# Fitting a helical minibinder to an ester cyclase

A methionine flanked by a glycine and a proline sits in a loop of our target, an ester cyclase from an Actinomycetes bacterium. The surrounding site mixes more methionines with polar and acidic residues, and a 66-residue minibinder lays two helices against it. Every structure and binding effect here is a model prediction, so experiments might tell a different story.

Target sequence: MSAEGNVGAATRVLDEGFNQGRLEVFDEVCSPDVVTHDPAEQEDVRGIEAQKNRCQMYRTAMPDLEVVVEDAFGSGDRVCTRWTARGTNDGELMGMPPTGKRVEITGNSIDRFDADGKLVETWDQWDNAGFMTQLGLTPEAAAQAG

Starting binder: SRESLIAMDKFAIRFLERQLRQARQELAAIPDDGAHAEERRAQRASIRLLEKVLRRVRARLRRRQQ

The predicted pose of the binder on its target:
């Protein structure tokens, strides 16, 4: 699979999966052995079902979730995307009731593809602390909500 | 699906347990004196919130697994 084809596949995950809720895109794009390294996760996200569950978690938490791809490029078996995610926390997140807060965060993903053009590994980097702050989930916010 | 909801509850529980461990460690590091009383109170409020949410998600997971 060409680097251009791999960029297309990575973009489909963000648009079809995260923006549109078409979780079947993960079956189409990912290797069964796919792994995502996400700083917000205590453990790596392994396997296609885990990718779908993670995507659905954010969509449930923010039914108006919008992910905008600001840049995307590929070289060899790697793709880099720079993205902005926006949404309103109108649904449950991590067991927490909705806060009603609007969030905007930026991030980058580095994706590795195999020779068959399947996504096998992703490294995400984004401001998880800023996300929690915008949601009002700091100790001071918890005390004031009490 | 039911399987997806169970997986998300299990993930939420592990996340909440980690946050609770960290919050308790942070409380233990705050000096136990009058100068820090408000900081300690805020941290205890955070711990109570996490405990409440964790209990709710654990109960929900148990129901979904039945």
């Amino acid at each position: 699979m060409s680097a251009e084809g791999n960029v297309g596949a990575a973009t489909r995950v963000l648009d079809e999966g995260f923006n549109q809720g078409r979780l079947e895109v993960f079956d189409e794009v990912c290797s069964p052995d796919v792994v995502t390294h996400d700083p917000a996760e205590q453990e790596d996200v392994r396997g296609i079902e885990a990718q779908k569950n993670r995507c659905q978690m954010y969509r449930t938490a923010m039914p108006d979730l919008e992910v905008v791809v600001e840049d995307a490029f590929g070289s060899g078996d790697r793709v880099c995307t720079r993205w902005t995610a926006r949404g309103t926390n109108d649904g449950e997140l991590m067991g927490m009731p909705p806060t009603g807060k609007r969030v905007e965060i930026t991030g980058n993903s580095i994706d590795r593809f195999d020779a068959d053009g399947k996504l096998v590994e992703t490294w995400d980097q984004w401001d998880n602390a800023g996300f929690m702050t915008q949601l009002g989930l700091t100790p001071e916010a918890a005390a004031q909500a009490g | 699906s039911r399987e997806s909801l169970i997986a998300m509850d299990k993930f939420a529980i592990r996340f909440l347990e980690r946050q609770l461990r960290q919050a308790r460690q942070e409380l233990a590091a705050i000096p136990d004196d009058g100068a820090h009383a408000e900081e300690r109170r805020a941290q205890r409020a955070s711990i109570r919130l996490l405990e409440k949410v964790l209990r709710r998600v654990r109960a929900r997971l148990r129901r979904r697994q039945q």

Each step makes one substitution in the incumbent, the best binder so far, and is judged against it.

## Helix 2 and the target's loops

How does p.Ser46Tyr affect predicted binding strength? It increases greatly, and this variant becomes the incumbent. The binder's Ser46, in helix 2, rests only on the target's Pro139. Tyrosine covers Thr138 and Ala142 of the target as well, and the binder's neighboring Ala45 also reaches Ala142. A broad ring probably buries much more of this largely nonpolar patch than serine can.

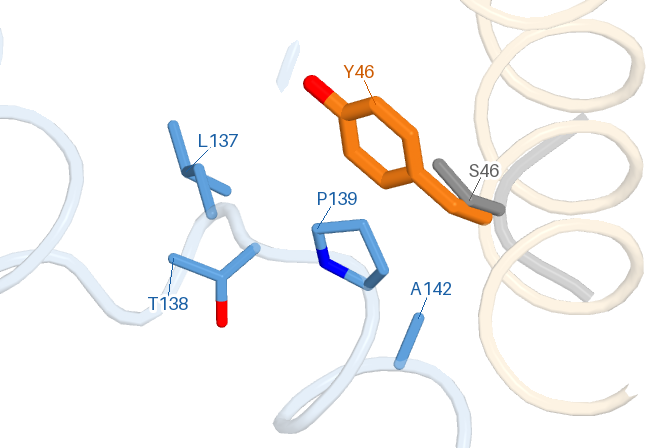
The p.Ser46Tyr substitution, with the old side chain gray, the new one orange and the target's Leu137, Thr138, Pro139 and Ala142 blue. These views use one predicted model apiece and draw its polar contacts as dashes; the description keeps to bonds found in a majority of the models.

What happens to modelled affinity when p.Leu50Phe is introduced? It rises, and the substitution is kept. One helical turn along, the binder's Leu50 has no lasting contact with the target, whereas phenylalanine settles against the target's Met96. Aromatic rings pair well with methionine's flexible, sulfur-containing side chain, and the longer reach seems to close a gap.

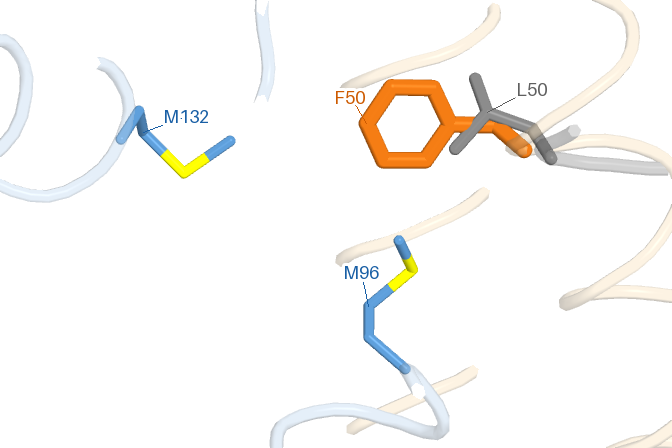
The p.Leu50Phe substitution near the target's Met96 and Met132.

Does the p.Tyr46Thr variant gain or lose predicted affinity? It loses a great deal, so tyrosine stays. In the incumbent, the binder's Tyr46 lies across the target's Leu137, Thr138, Pro139 and Ala142 and hydrogen-bonds to the Leu137 backbone. Threonine only grazes the last three, and the binder's Ala45 slips off Ala142. Like serine, it appears too small to cover the patch.

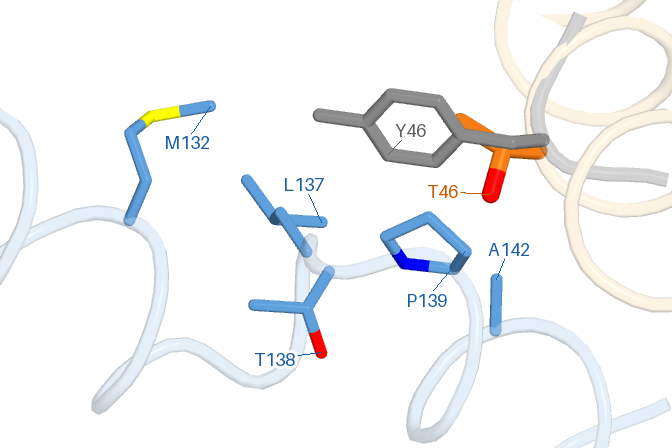
The p.Tyr46Thr substitution with the target's Met132, Leu137, Thr138, Pro139 and Ala142.

What is the impact of p.Phe50Trp on computed binding strength? It is essentially unaffected, and the incumbent stands. Tryptophan keeps the contact with the target's Met96 and adds Met132, while the binder's Arg56 meets the target's Pro97. The extra contacts bring no clear benefit, perhaps because phenylalanine already fills the useful space.

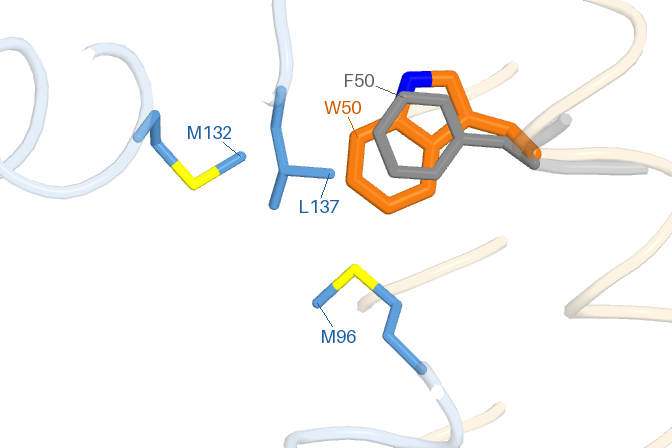
The p.Phe50Trp substitution beside the target's Met96, Met132 and Leu137.

## Helix 1 and the methionine loop

What becomes of predicted affinity with p.Leu16Glu? It falls, so leucine is retained. At binder position 16, in helix 1, either side chain just brushes the target's Met94 and Met96. A new hydrogen bond from the binder's Arg21 to the target's Gln42 does not compensate. The contacts explain little, though leucine may support the nonpolar packing around these methionines in a way a charged residue cannot.

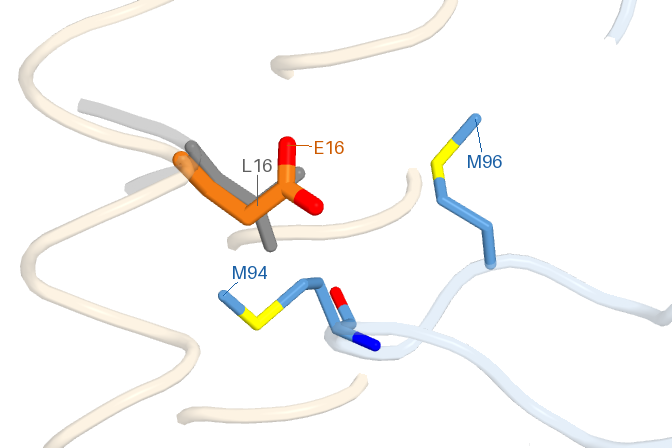
The p.Leu16Glu substitution near the target's Met94 and Met96.

Is affinity expected to be gained or lost with p.Val53Phe? It is gained, giving a new incumbent. The binder's Val53, in helix 2, touches the target's Gly95 and Met96; phenylalanine lies against Met96 and Pro97 instead. Proline and methionine both offer good surfaces for a ring, which plausibly explains the gain.

Other contacts shift too. The binder's Phe50 reaches the target's Met132, and the binder's Asp9 no longer sits close to the like-charged Glu92 of the target. The binder's Tyr46 gives up its backbone hydrogen bond and its contact with the target's Ala142.

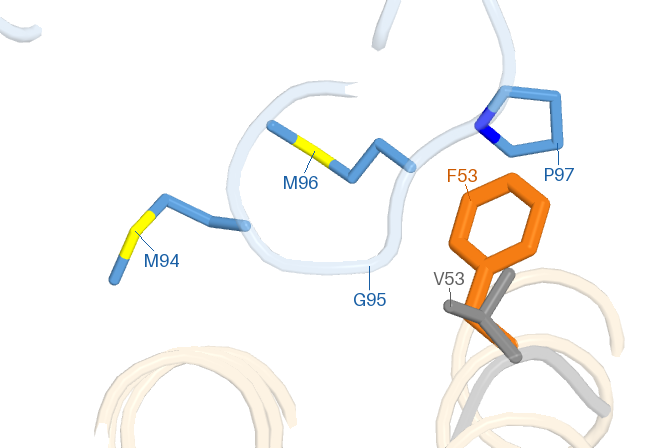
The p.Val53Phe substitution with the target's Met94, Gly95, Met96 and Pro97.

How does predicted binding strength respond to p.Ser4Ala? It hardly moves, and serine stays. The binder's Ser4, early in helix 1, hydrogen-bonds to the target's Asn53 in the starting model, but in the incumbent it makes only glancing contact, as does alanine. The binder's Arg18 also loses a hydrogen bond to the backbone of the target's Pro39, at no evident cost. The serine hydroxyl seems dispensable.

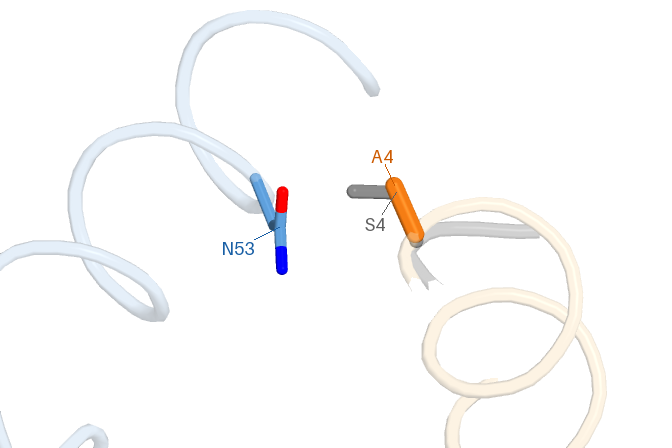
The p.Ser4Ala substitution next to the target's Asn53.

What happens to computed affinity when p.Leu16Ala is introduced? It falls, and the variant is set aside. The binder's Leu16 skims the target's Met94, Gly95 and Met96, while alanine holds no contact. The binder's Phe50 also leaves the target's Met132, although Tyr46 regains the target's Ala142. Since both glutamate and alanine do worse, leucine's nonpolar bulk may brace the neighboring side chains that touch the target.

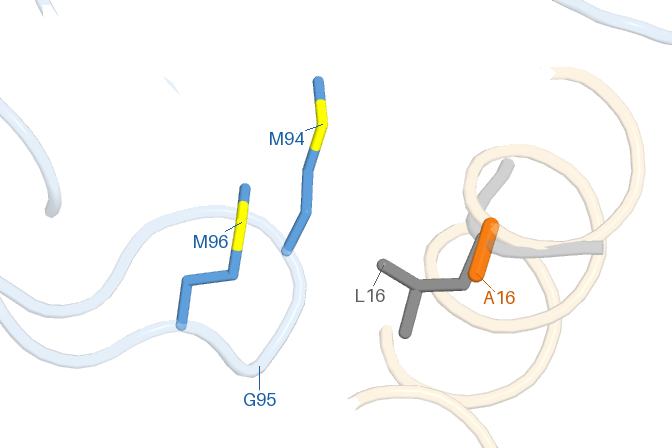
The p.Leu16Ala substitution near the target's Met94, Gly95 and Met96.

Does p.Gln19Ala gain or lose affinity in the model? It loses affinity, so glutamine remains. The binder's Gln19, in helix 1, has a faint contact with the target's Met132 that alanine lacks. The binder's Asp9 also returns to the vicinity of the target's Glu92, and the binder's Arg18 drops its hydrogen bond to the target's Pro39. That bond disappears harmlessly with p.Ser4Ala, so the lost touch or the charge repulsion is a likelier cause, though neither is established.

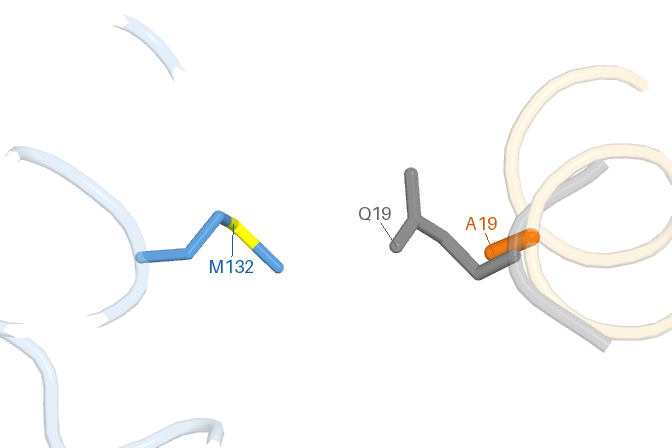
The p.Gln19Ala substitution beside the target's Met132.

## The flanks of the site

What effect does p.Tyr46Glu have on predicted binding strength? It decreases, and the incumbent holds. Glutamate still lies on the target's Thr138 and Pro139 but misses Leu137. The binder's Met8 and Phe50 lose the target's Met57 and Met96, respectively, while the binder's Leu16 moves onto Met96. Glutamate has some reach, but its carboxylate probably suits this nonpolar patch poorly.

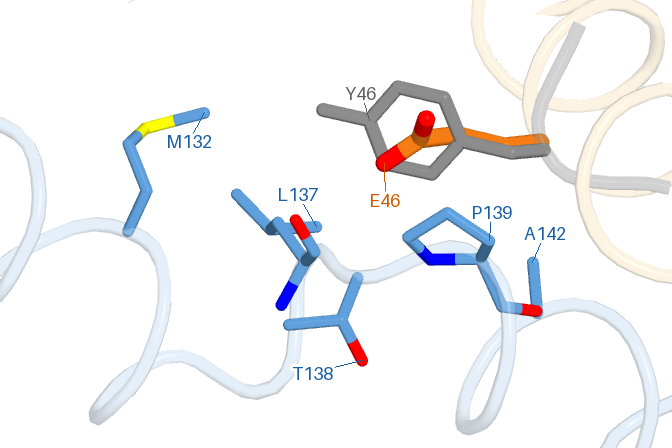
The p.Tyr46Glu substitution with the target's Met132, Leu137, Thr138, Pro139 and Ala142.

Where does modelled affinity go with p.Phe11Met? It rises, and the substitution is carried forward. The binder's Phe11, in helix 1, contacts the target's Glu41, Met57 and Met94 in the starting model, but in the incumbent it merely grazes Met94. Methionine nestles among all three, plus the target's Asn53 and Arg54. A flexible, unbranched chain likely follows this uneven surface better than a rigid ring does.

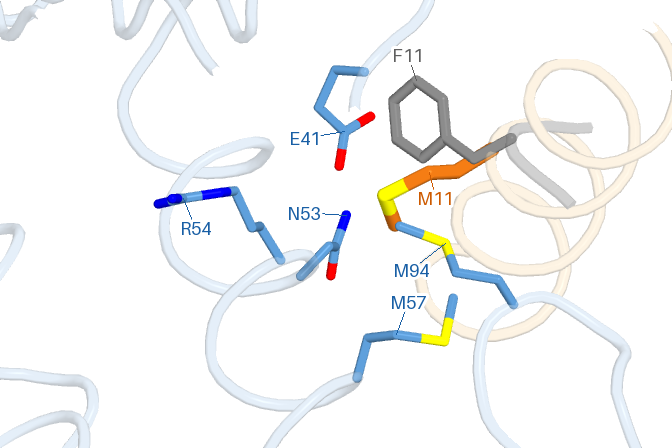
The p.Phe11Met substitution among the target's Glu41, Asn53, Arg54, Met57 and Met94.

## The contact face of helix 2

Does the p.Tyr46Leu variant gain or lose computed affinity? Neither; affinity is roughly conserved, and tyrosine is kept. Leucine holds the target's Thr138 and Pro139 and trades Leu137 for Ala142. The binder's Leu16 takes up contact with the target's Met96 as the binder's Phe50 lets go. This suggests that position 46 needs nonpolar bulk, which need not be aromatic.

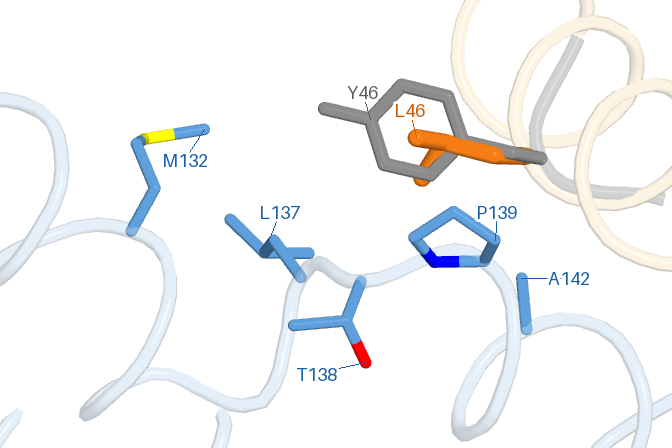
The p.Tyr46Leu substitution with the target's Met132, Leu137, Thr138, Pro139 and Ala142.

How does p.Phe50Ile change expected binding strength? It decreases, so phenylalanine stays. The binder's Phe50 bridges the target's Met96 and Met132, and isoleucine maintains contact with neither. The binder's Met11 also loses the target's Met57, while the binder's Tyr46 recovers its hydrogen bond to the target's Leu137 and its contact with Ala142. Isoleucine, like the original leucine, is hydrophobic but apparently lacks the reach of a ring.

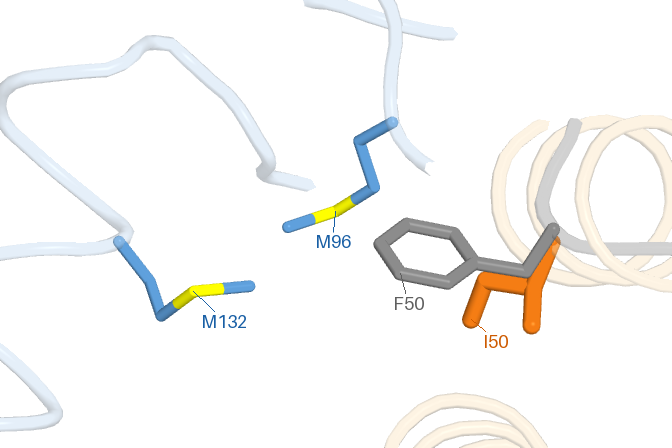
The p.Phe50Ile substitution near the target's Met96 and Met132.

What happens to predicted affinity when p.Phe53Tyr is introduced? It holds steady, leaving the incumbent in place. Both rings sit on the target's Met96 and Pro97, and the hydroxyl finds no new partner. The binder's Arg56 loses its salt bridge to the target's Glu92, and the binder's Tyr46 picks up the target's Ala142. The shared ring seems to be what counts.

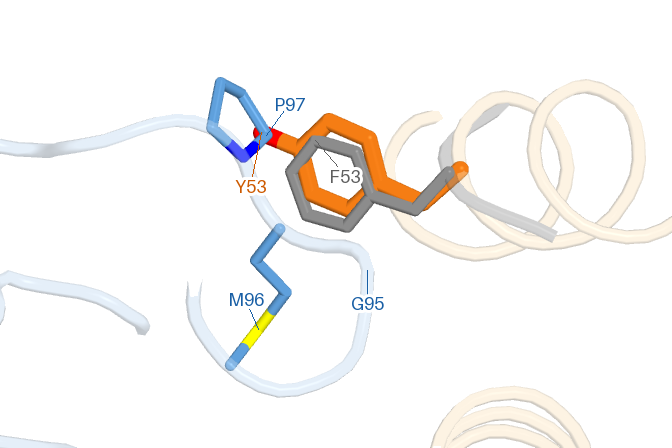
The p.Phe53Tyr substitution with the target's Gly95, Met96 and Pro97.

Does p.Ala42Met gain or lose modelled affinity? Neither; it is about the same, and alanine remains. The binder's Ala42, a turn before Tyr46, touches the target's Pro139. Methionine extends to the target's Glu140 and Ala143 as well, but these peripheral contacts may be too exposed to water to add much.

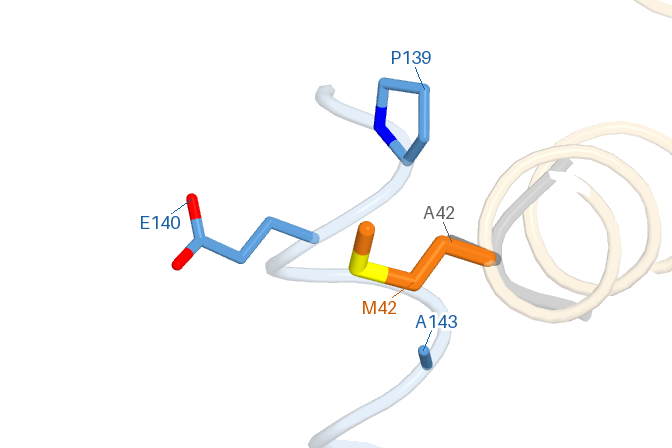
The p.Ala42Met substitution beside the target's Pro139, Glu140 and Ala143.

What is the predicted impact of p.Tyr46Phe on binding strength? It is little changed, and the incumbent is retained. Phenylalanine covers the target's Leu137, Thr138 and Pro139 just as tyrosine does. The hydroxyl, whose position has a backbone hydrogen bond in only some models, appears to be optional.

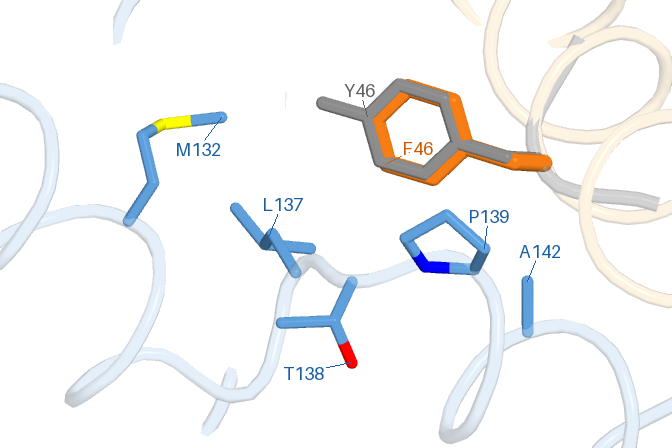
The p.Tyr46Phe substitution with the target's Met132, Leu137, Thr138, Pro139 and Ala142.

## The whole interface

The best design overall combines p.Phe11Met, p.Ser46Tyr, p.Leu50Phe and p.Val53Phe. It is predicted to bind far better than the starting binder, and its interface is modelled with confidence.

Final binder: SRESLIAMDKMAIRFLERQLRQARQELAAIPDDGAHAEERRAQRAYIRLFEKFLRRVRARLRRRQQ

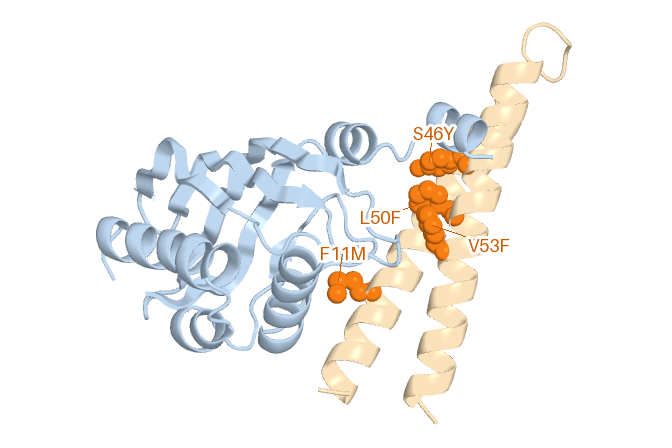
The final complex, with the target pale blue, the binder pale orange and side chains that differ from the start as orange spheres.

The predictions favor a row of large nonpolar side chains along binder helix 2. Position 46 shows the biggest effects: tyrosine, phenylalanine or leucine suits the patch around the target's Pro139, while serine, threonine and glutamate are best avoided. Position 50 favors phenylalanine or tryptophan over leucine or isoleucine for reaching the target's Met96 and Met132. Position 53 favors phenylalanine or tyrosine over valine against the target's Met96 and Pro97.

On binder helix 1, the models prefer flexible methionine to phenylalanine at position 11, between the target's Met57 and Met94. They also favor keeping Leu16 and Gln19, light as their contacts are, so avoid trimming either to alanine or placing glutamate at 16. The substitutions tried at binder positions 4 and 42 make little predicted difference.

Around this core, the binder's Phe15 touches the target's Met94, Met96 and Met132. The binder's Arg14 forms a salt bridge with the target's Glu43, and its Arg56 and Arg60 do so with Glu92, although none of these binder positions is varied here. Above all, the predictions favor covering the target's methionines and prolines with nonpolar side chains that have the reach and shape to fit them.